The target is a polymer-forming cytoskeletal protein from Flavobacteriaceae.

Target sequence: MKRDKKLDSSSIQNIISPSTRVKGDFSSNGDIRVDGYLEGTVKTSGKVVVGKDGQIVGKLECTSAYFEGAFQGEMKIENTLTLKASAKIEGDVVTEKLMVEPGAIFNVSCVMKSTVKDLKGDAKTQKTA

The site lies mostly on its strands, with adjoining loops, and mixes charged and polar side chains with a tyrosine and several glycines. The binder is an antibody Fv.

Starting design: VH: QVQLQESGPGLVKPSETLSLTCTVSGFDISISRIHWVRQAPGKGLEWLGVITPKGVTEYNTPFTSRLTISVDTSKNQFSLKLSSVTAADTAVYYCARQYFSSLAHWGQGTLVTVSS VL: EIVLTQSPDFQSVTPKEKVTITCRASQSVGSDLHWYQQKPDQSPKLLIKHASTLQSGIPSRFSGSGSGTDFTLTINSLEAEDAATYYCQQSHTNPPTFGQGTKLEIK

Predicted structure:
Amino acid sequence: MKRDKKLDSSSIQNIISPSTRVKGDFSSNGDIRVDGYLEGTVKTSGKVVVGKDGQIVGKLECTSAYFEGAFQGEMKIENTLTLKASAKIEGDVVTEKLMVEPGAIFNVSCVMKSTVKDLKGDAKTQKTA
Amino acid sequence: QVQLQESGPGLVKPSETLSLTCTVSGFDISISRIHWVRQAPGKGLEWLGVITPKGVTEYNTPFTSRLTISVDTSKNQFSLKLSSVTAADTAVYYCARQYFSSLAHWGQGTLVTVSS
Amino acid sequence: EIVLTQSPDFQSVTPKEKVTITCRASQSVGSDLHWYQQKPDQSPKLLIKHASTLQSGIPSRFSGSGSGTDFTLTINSLEAEDAATYYCQQSHTNPPTFGQGTKLEIK
């Protein structure tokens, strides 16, 4: 079964090598690893990993993102944005959860979106005090 | 506050090298791309090139043999050198900071006149 | 190289009128098209980014629309201070390029 080969599917996804530069739109349903430079709109229903030498400039929309490298622009992350110590992020961020390792540079306007699932339990019981 | 300020000599003789600096503040230069754009008097905007945070440059094709863009991160300065200038290089020179894909912040510009 | 052609090159307009400026790209630039205003003896100022997003601090009478190859900048009810030259610029493909400019004057 192809589904039983998780190593193969995770290793076959989209990889932008360190020496590669892309300017344009990049759309996928799979995971994307960026170790080079990507400028434009990056959109996937998968996960995005940006290595230490990678940079994305523009718009990023994905389910979850993990940064060791740099980002400038707008990102909309469905679930979790993870920033490792070497990450440098500038711009506007919308995410459900944010995980930041000490040392990361996070110079953004960040909006933490409340999921409907988290709030449908009771926005009324969230009292201010 | 994001600030960019161009400086350099206003008059350069033909065949010499035009040399400008752009001093910046209010943003992290280690993740910022800086562009140089010029405008001849009464003319439109002409893109010259860009420098990445890692010092990698990309130049507009007509300028690849004459243009050098560099960065000195310790001084928050970007530099432009254009060799072998002619009267056609007379222009206002701007440095601009890329935010997203647009040039959101511009210096005030500096006029360079190439004249004997 | 992507050529951007603006129309018109020049327009003399009456205050309070609606002004429309077009920019046509020689090939698709998606939404990577930006508009700048340049007043005499000033540097360009970003007005609209990504075809239709108004830059912070820009009056709401400015709007942008379009995608692909055809883009429009609209000024709803021109003010005297809007007398300037307007440029479109694409960031889709290197080198970035600018339109030739549209000069607006007040009658």

All structures here are predicted, and every binding outcome is computed from them rather than measured. Numbering is sequential along each chain. Binder residues are marked VH or VL, and unmarked residues belong to the target.

The starting design has no reliable placement on the target, so VH T52 has no assignable contacts. Would VH T52Y leave it binding any differently?

Result: Yes, far more strongly in the prediction, and this becomes the current lead. VH Y52 rests against R21 and Y37. A broad aromatic ring probably suits their flat side chains, anchoring the binder in a way a short threonine cannot.

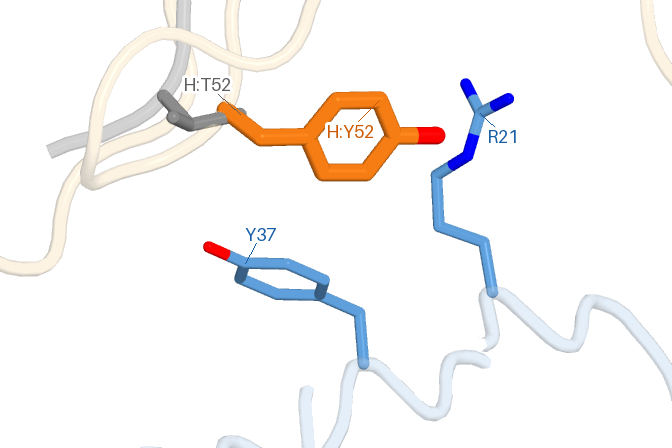
VH T52Y near R21 and Y37, with the old side chain gray, the new one orange and target residues blue. Dashes in these pictures mark polar contacts in a single prediction; the text follows the consensus of the predictions, so the two can differ.

VH S30 hydrogen-bonds to K88, and the backbone of VL S91 to K23. Is binding lower or higher after VH S30E/VL S91Y?

Result: Predicted binding is much lower, and the lead stands. The variant has no dependable pose. Larger side chains may crowd these contacts, but either swap could be responsible.

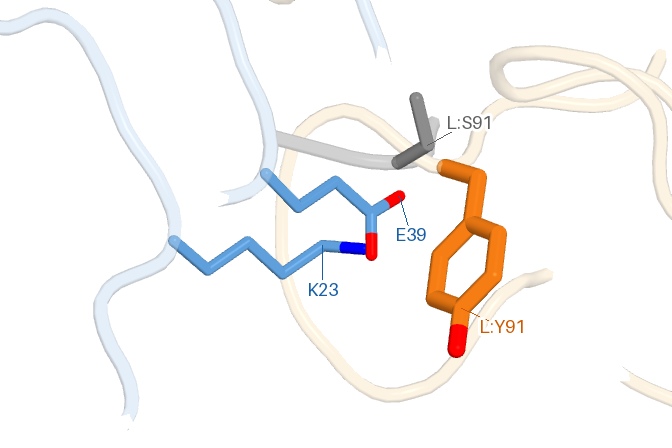
VL S91Y with K23 and E39.

VH V56 lies against R21. Does VH V56D favour or disfavour binding?

Result: It favours predicted binding and is carried forward. VH D56 forms a salt bridge with R21, while VH K54 gains contact with D53 and a backbone hydrogen bond to Y37. Pairing with the arginine's charge seems more useful than covering it with a nonpolar group.

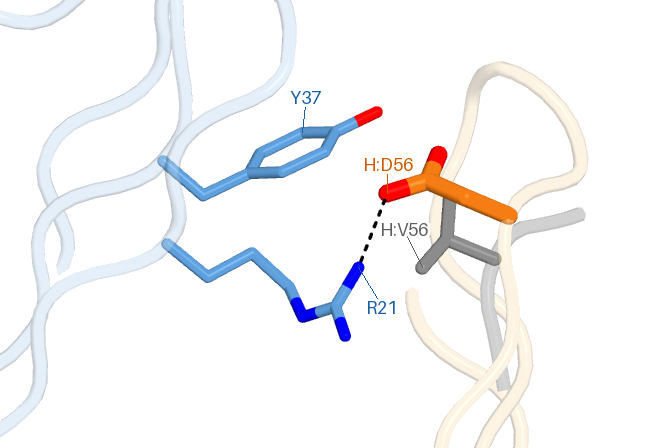
VH V56D with R21 and Y37.

VH Y52 touches R21 and Y37, and VH K54 touches Y37 and D53. What would you expect from VH Y52R/K54I?

Result: Expect much weaker binding, so neither swap is kept. No convincing pose remains. Arginine beside R21 may be repelled, and isoleucine removes a positive charge near D53, but this step cannot separate the two.

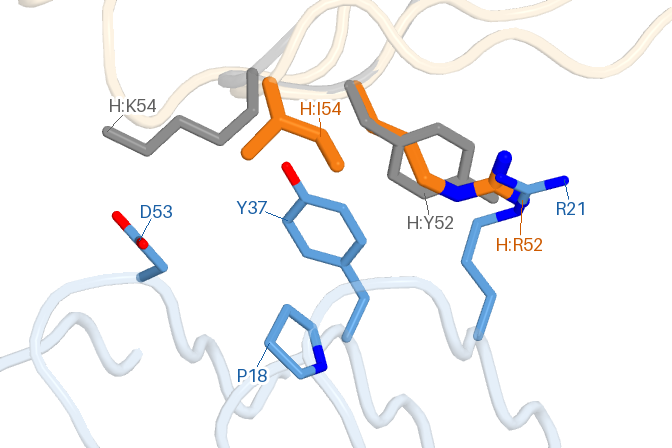
VH Y52R/K54I laid onto the earlier pose, with P18, R21, Y37 and D53.

VH Q98 hydrogen-bonds to E39, while VH F100 covers G73 and bonds to Q72 through its backbone. Would VH Q98R/F100H change binding?

Result: Yes, it is modelled as far weaker, and the lead is unchanged. Arginine might look like a natural partner for E39, but the variant cannot be placed reliably, leaving no contacts to explain the loss.

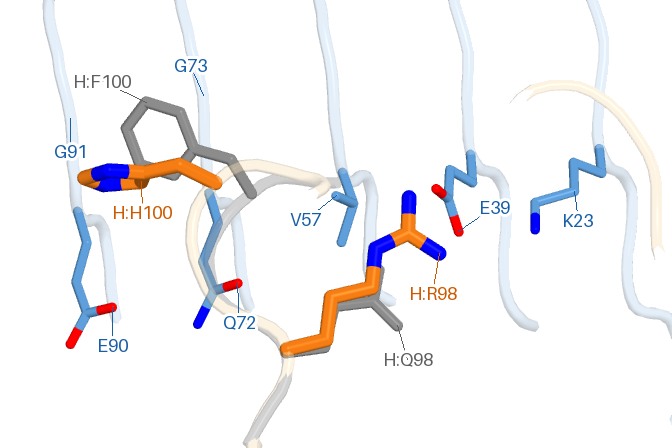
VH Q98R/F100H laid onto the earlier pose, with target residues including E39, Q72 and G73.

VH K54 meets Y37 and D53, and VH E58 forms a salt bridge with R21. Is binding lower or higher after VH K54V/E58D?

Result: Much lower, by prediction, and both swaps are dropped. The pose becomes uncertain. Valine lacks lysine's reach and charge, and aspartate is shorter than glutamate, so either could disturb this loop's fit.

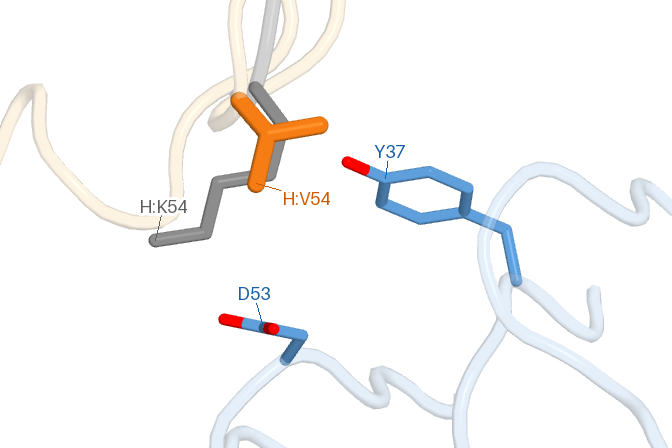
VH K54V with Y37 and D53.

VH Y99 leans on Q72. Does VH Y99E favour or disfavour binding?

Result: It does neither in the prediction, so the lead keeps its tyrosine. The glutamate finds no lasting partner. VH R33 trades its bonds to E39 and Q55 for bonds to Y37 and Q72, and VH P53 leaves Y37. These changes may roughly cancel.

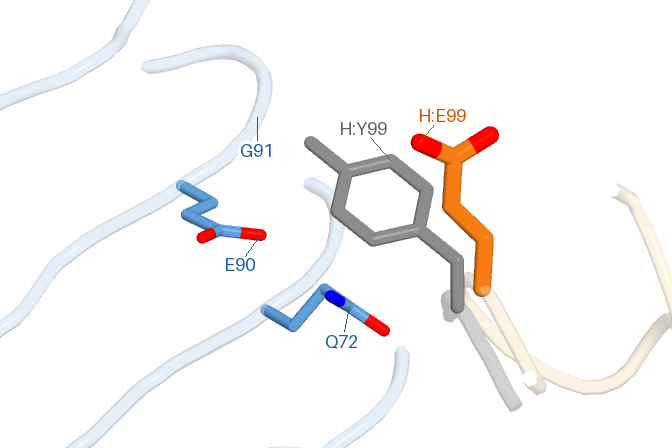
VH Y99E with Q72, E90 and G91.

In the current lead, VH R33 forms a salt bridge with E39, hydrogen-bonds to Q55 and touches V57. What would you expect from VH R33P?

Result: Expect stronger binding, and this variant takes the lead. Proline only grazes Y37. VH S32 gains a hydrogen bond to Q72, while VH P53 loses contact with Y37 and VH K54 its backbone bond there. The contacts hardly explain the gain; proline may hold the loop in a suitable shape.

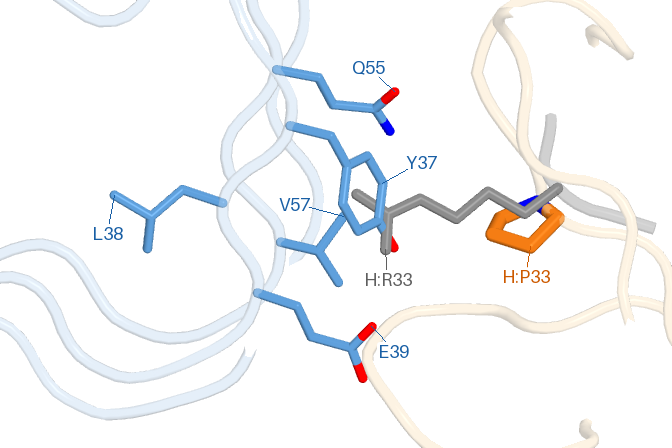
VH R33P with Y37, L38, E39, Q55 and V57.

VH Y52 still meets R21 and Y37, and VH K54 now hydrogen-bonds to the backbones of P18, D35 and D53. Would VH Y52Q/K54Y leave the design binding any differently?

Result: Yes, far more weakly as modelled, so the lead holds. VH Q52 hydrogen-bonds to Y37 and VH Y54 lies against R21 and Y37. Among other shifts, the lysine's bonds and the VH E58 salt bridge disappear. A relocated ring apparently cannot replace the original tyrosine and lysine together.

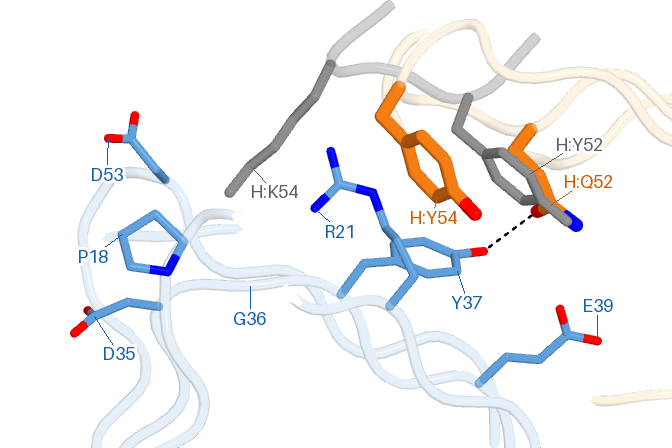
VH Y52Q/K54Y with target residues including P18, R21, D35, Y37 and D53.

VH K54 has those same backbone partners in the lead. Is binding lower or higher after VH K54R alone?

Result: Neither; it is predicted to be essentially the same, and lysine stays. Arginine keeps only the bond to P18, and VH I31 loses contact with E90. Another long, positive hydrogen-bond donor seems an adequate substitute.

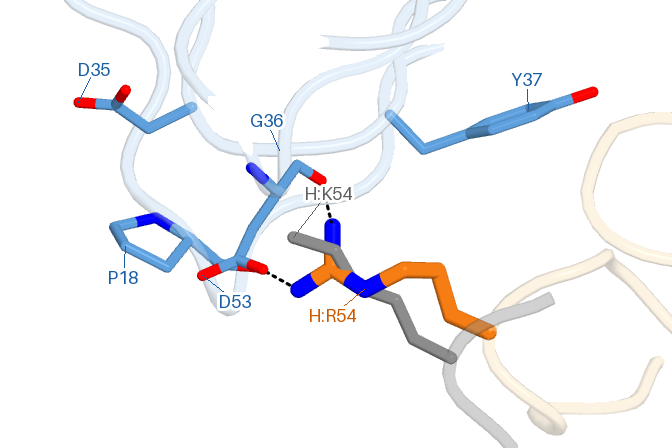
VH K54R with P18, D35, G36, Y37 and D53.

VH K54 bonds to the target's loops, and VH Q98 to E39. Does VH K54Q/Q98E favour or disfavour binding?

Result: It disfavours computed binding and is set aside. VH Q54 merely brushes Y37, and VH E98 puts a negative charge beside E39. Lost bonds and repulsion probably outweigh gains such as a hydrogen bond from VH S101 to E39.

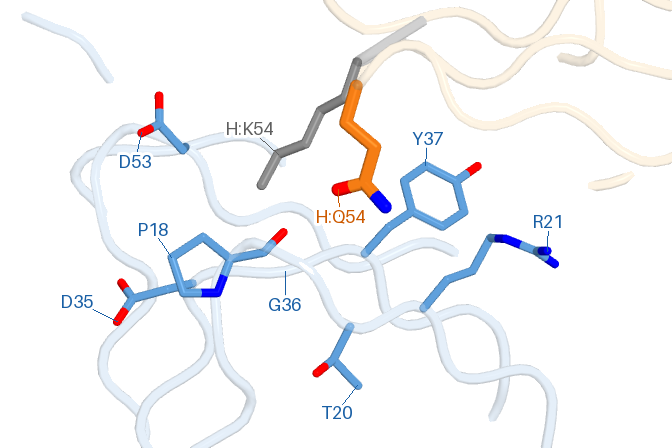
VH K54Q with target residues including P18, D35, Y37 and D53.

VH F100 lies over G58, G73 and E74, while VH S101 scarcely reaches E39. What would you expect from VH F100V/S101H?

Result: Expect stronger binding, and both swaps join the lead. VH V100 fits against Q72 and G73, and VH H101 presses on E39 and hydrogen-bonds to it, although VH I31 and VH S32 lose contacts. Histidine's reach and valine's compactness may both help; neither is tested alone.

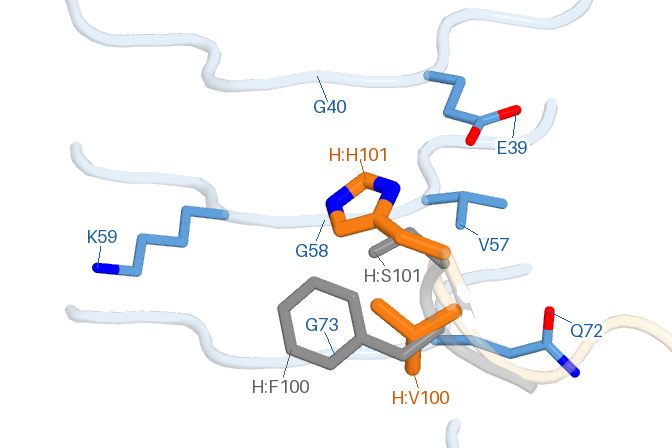
VH F100V/S101H with target residues including E39, G58, Q72 and G73.

VH E58 forms a salt bridge with R21. Would VH E58L alter binding?

Result: No, the prediction is essentially unchanged, and glutamate stays. Leucine hardly meets R21, so this bridge appears dispensable, perhaps because VH D56 already pairs with that arginine. This hints that VH K54V was the costlier half of its earlier pair.

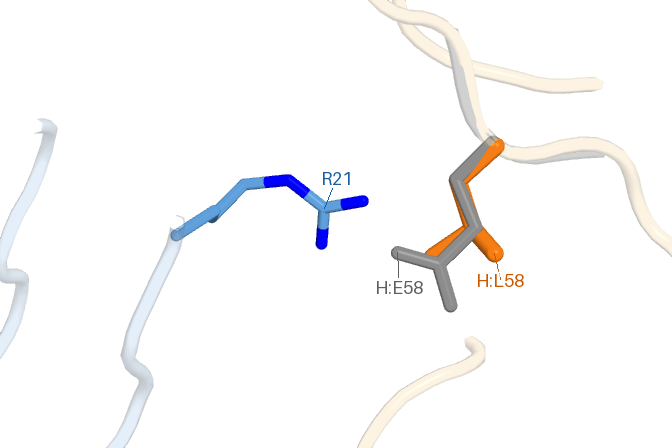
VH E58L with R21.

VH D28 lies against K88 in a salt bridge, and VH V100 contacts Q72 and G73. Is binding lower or higher after VH D28P/V100Y?

Result: Predicted binding is lower, so the lead stands. VH P28 touches E90, and VH Y100 covers G58, G73 and E74, as phenylalanine did. The lost charge pair, the bulkier ring or both may be responsible.

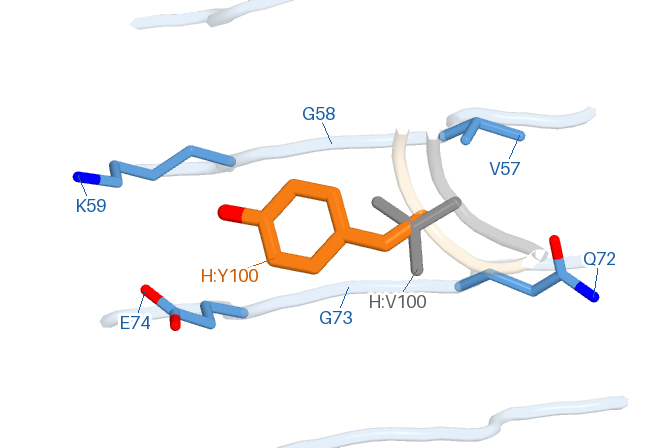
VH V100Y with target residues including G58, Q72, G73 and E74.

VH Y52 remains against R21 and Y37. What would you expect from VH Y52S?

Result: Expect much weaker binding, so tyrosine is retained. Serine makes no persistent contact, the pose shifts, and VH D56 and VH E58 lose their bridges to R21. New hydrogen bonds to Q72 do not compensate. The ring probably positions its neighbours as well as making its own contacts.

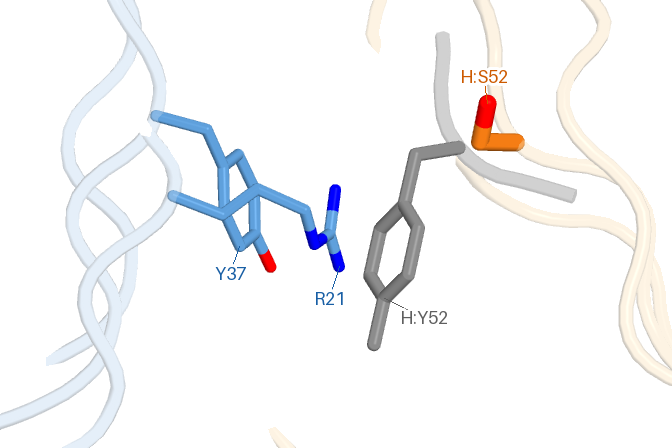
VH Y52S with R21 and Y37.

The best design of the series carries VH R33P/T52Y/V56D/F100V/S101H, with VL unchanged. Its interface is confidently modelled, and its predicted binding is far stronger than the start's.

Final design: VH: QVQLQESGPGLVKPSETLSLTCTVSGFDISISPIHWVRQAPGKGLEWLGVIYPKGDTEYNTPFTSRLTISVDTSKNQFSLKLSSVTAADTAVYYCARQYVHSLAHWGQGTLVTVSS VL: EIVLTQSPDFQSVTPKEKVTITCRASQSVGSDLHWYQQKPDQSPKLLIKHASTLQSGIPSRFSGSGSGTDFTLTINSLEAEDAATYYCQQSHTNPPTFGQGTKLEIK

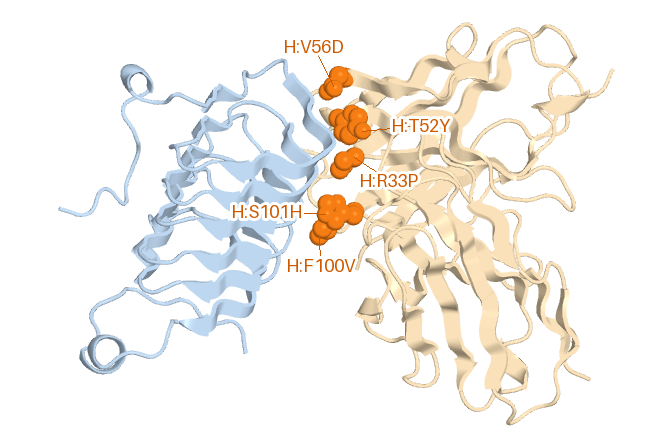
The whole final complex, with the target pale blue, the binder pale orange and side chains that differ from the start as orange spheres.

Above all, the predictions favour an aromatic ring at VH 52, here tyrosine, against R21 and Y37. Around it they favour an acid at VH 56 for R21, a long positive side chain at VH 54 for the target's loop backbone, and proline over arginine at VH 33. Near E39, Q72 and G73, they favour neutral glutamine at VH 98 and the pairing of VH V100 with VH H101, though these positions change only in double swaps. The modelled interface also keeps VH D28 and VH S30 on K88, VH R97 on E90, and VL S91 and VL N94 on K23.

VH 58 and VH 99 each tolerate a swap that gives up most of their contact. The predictions argue most clearly against a small side chain at VH 52. With less certainty, they warn against an uncharged residue at VH 54, a charge of either sign at VH 98, loss of the acid at VH 28, and added bulk at VH 30 or VL 91.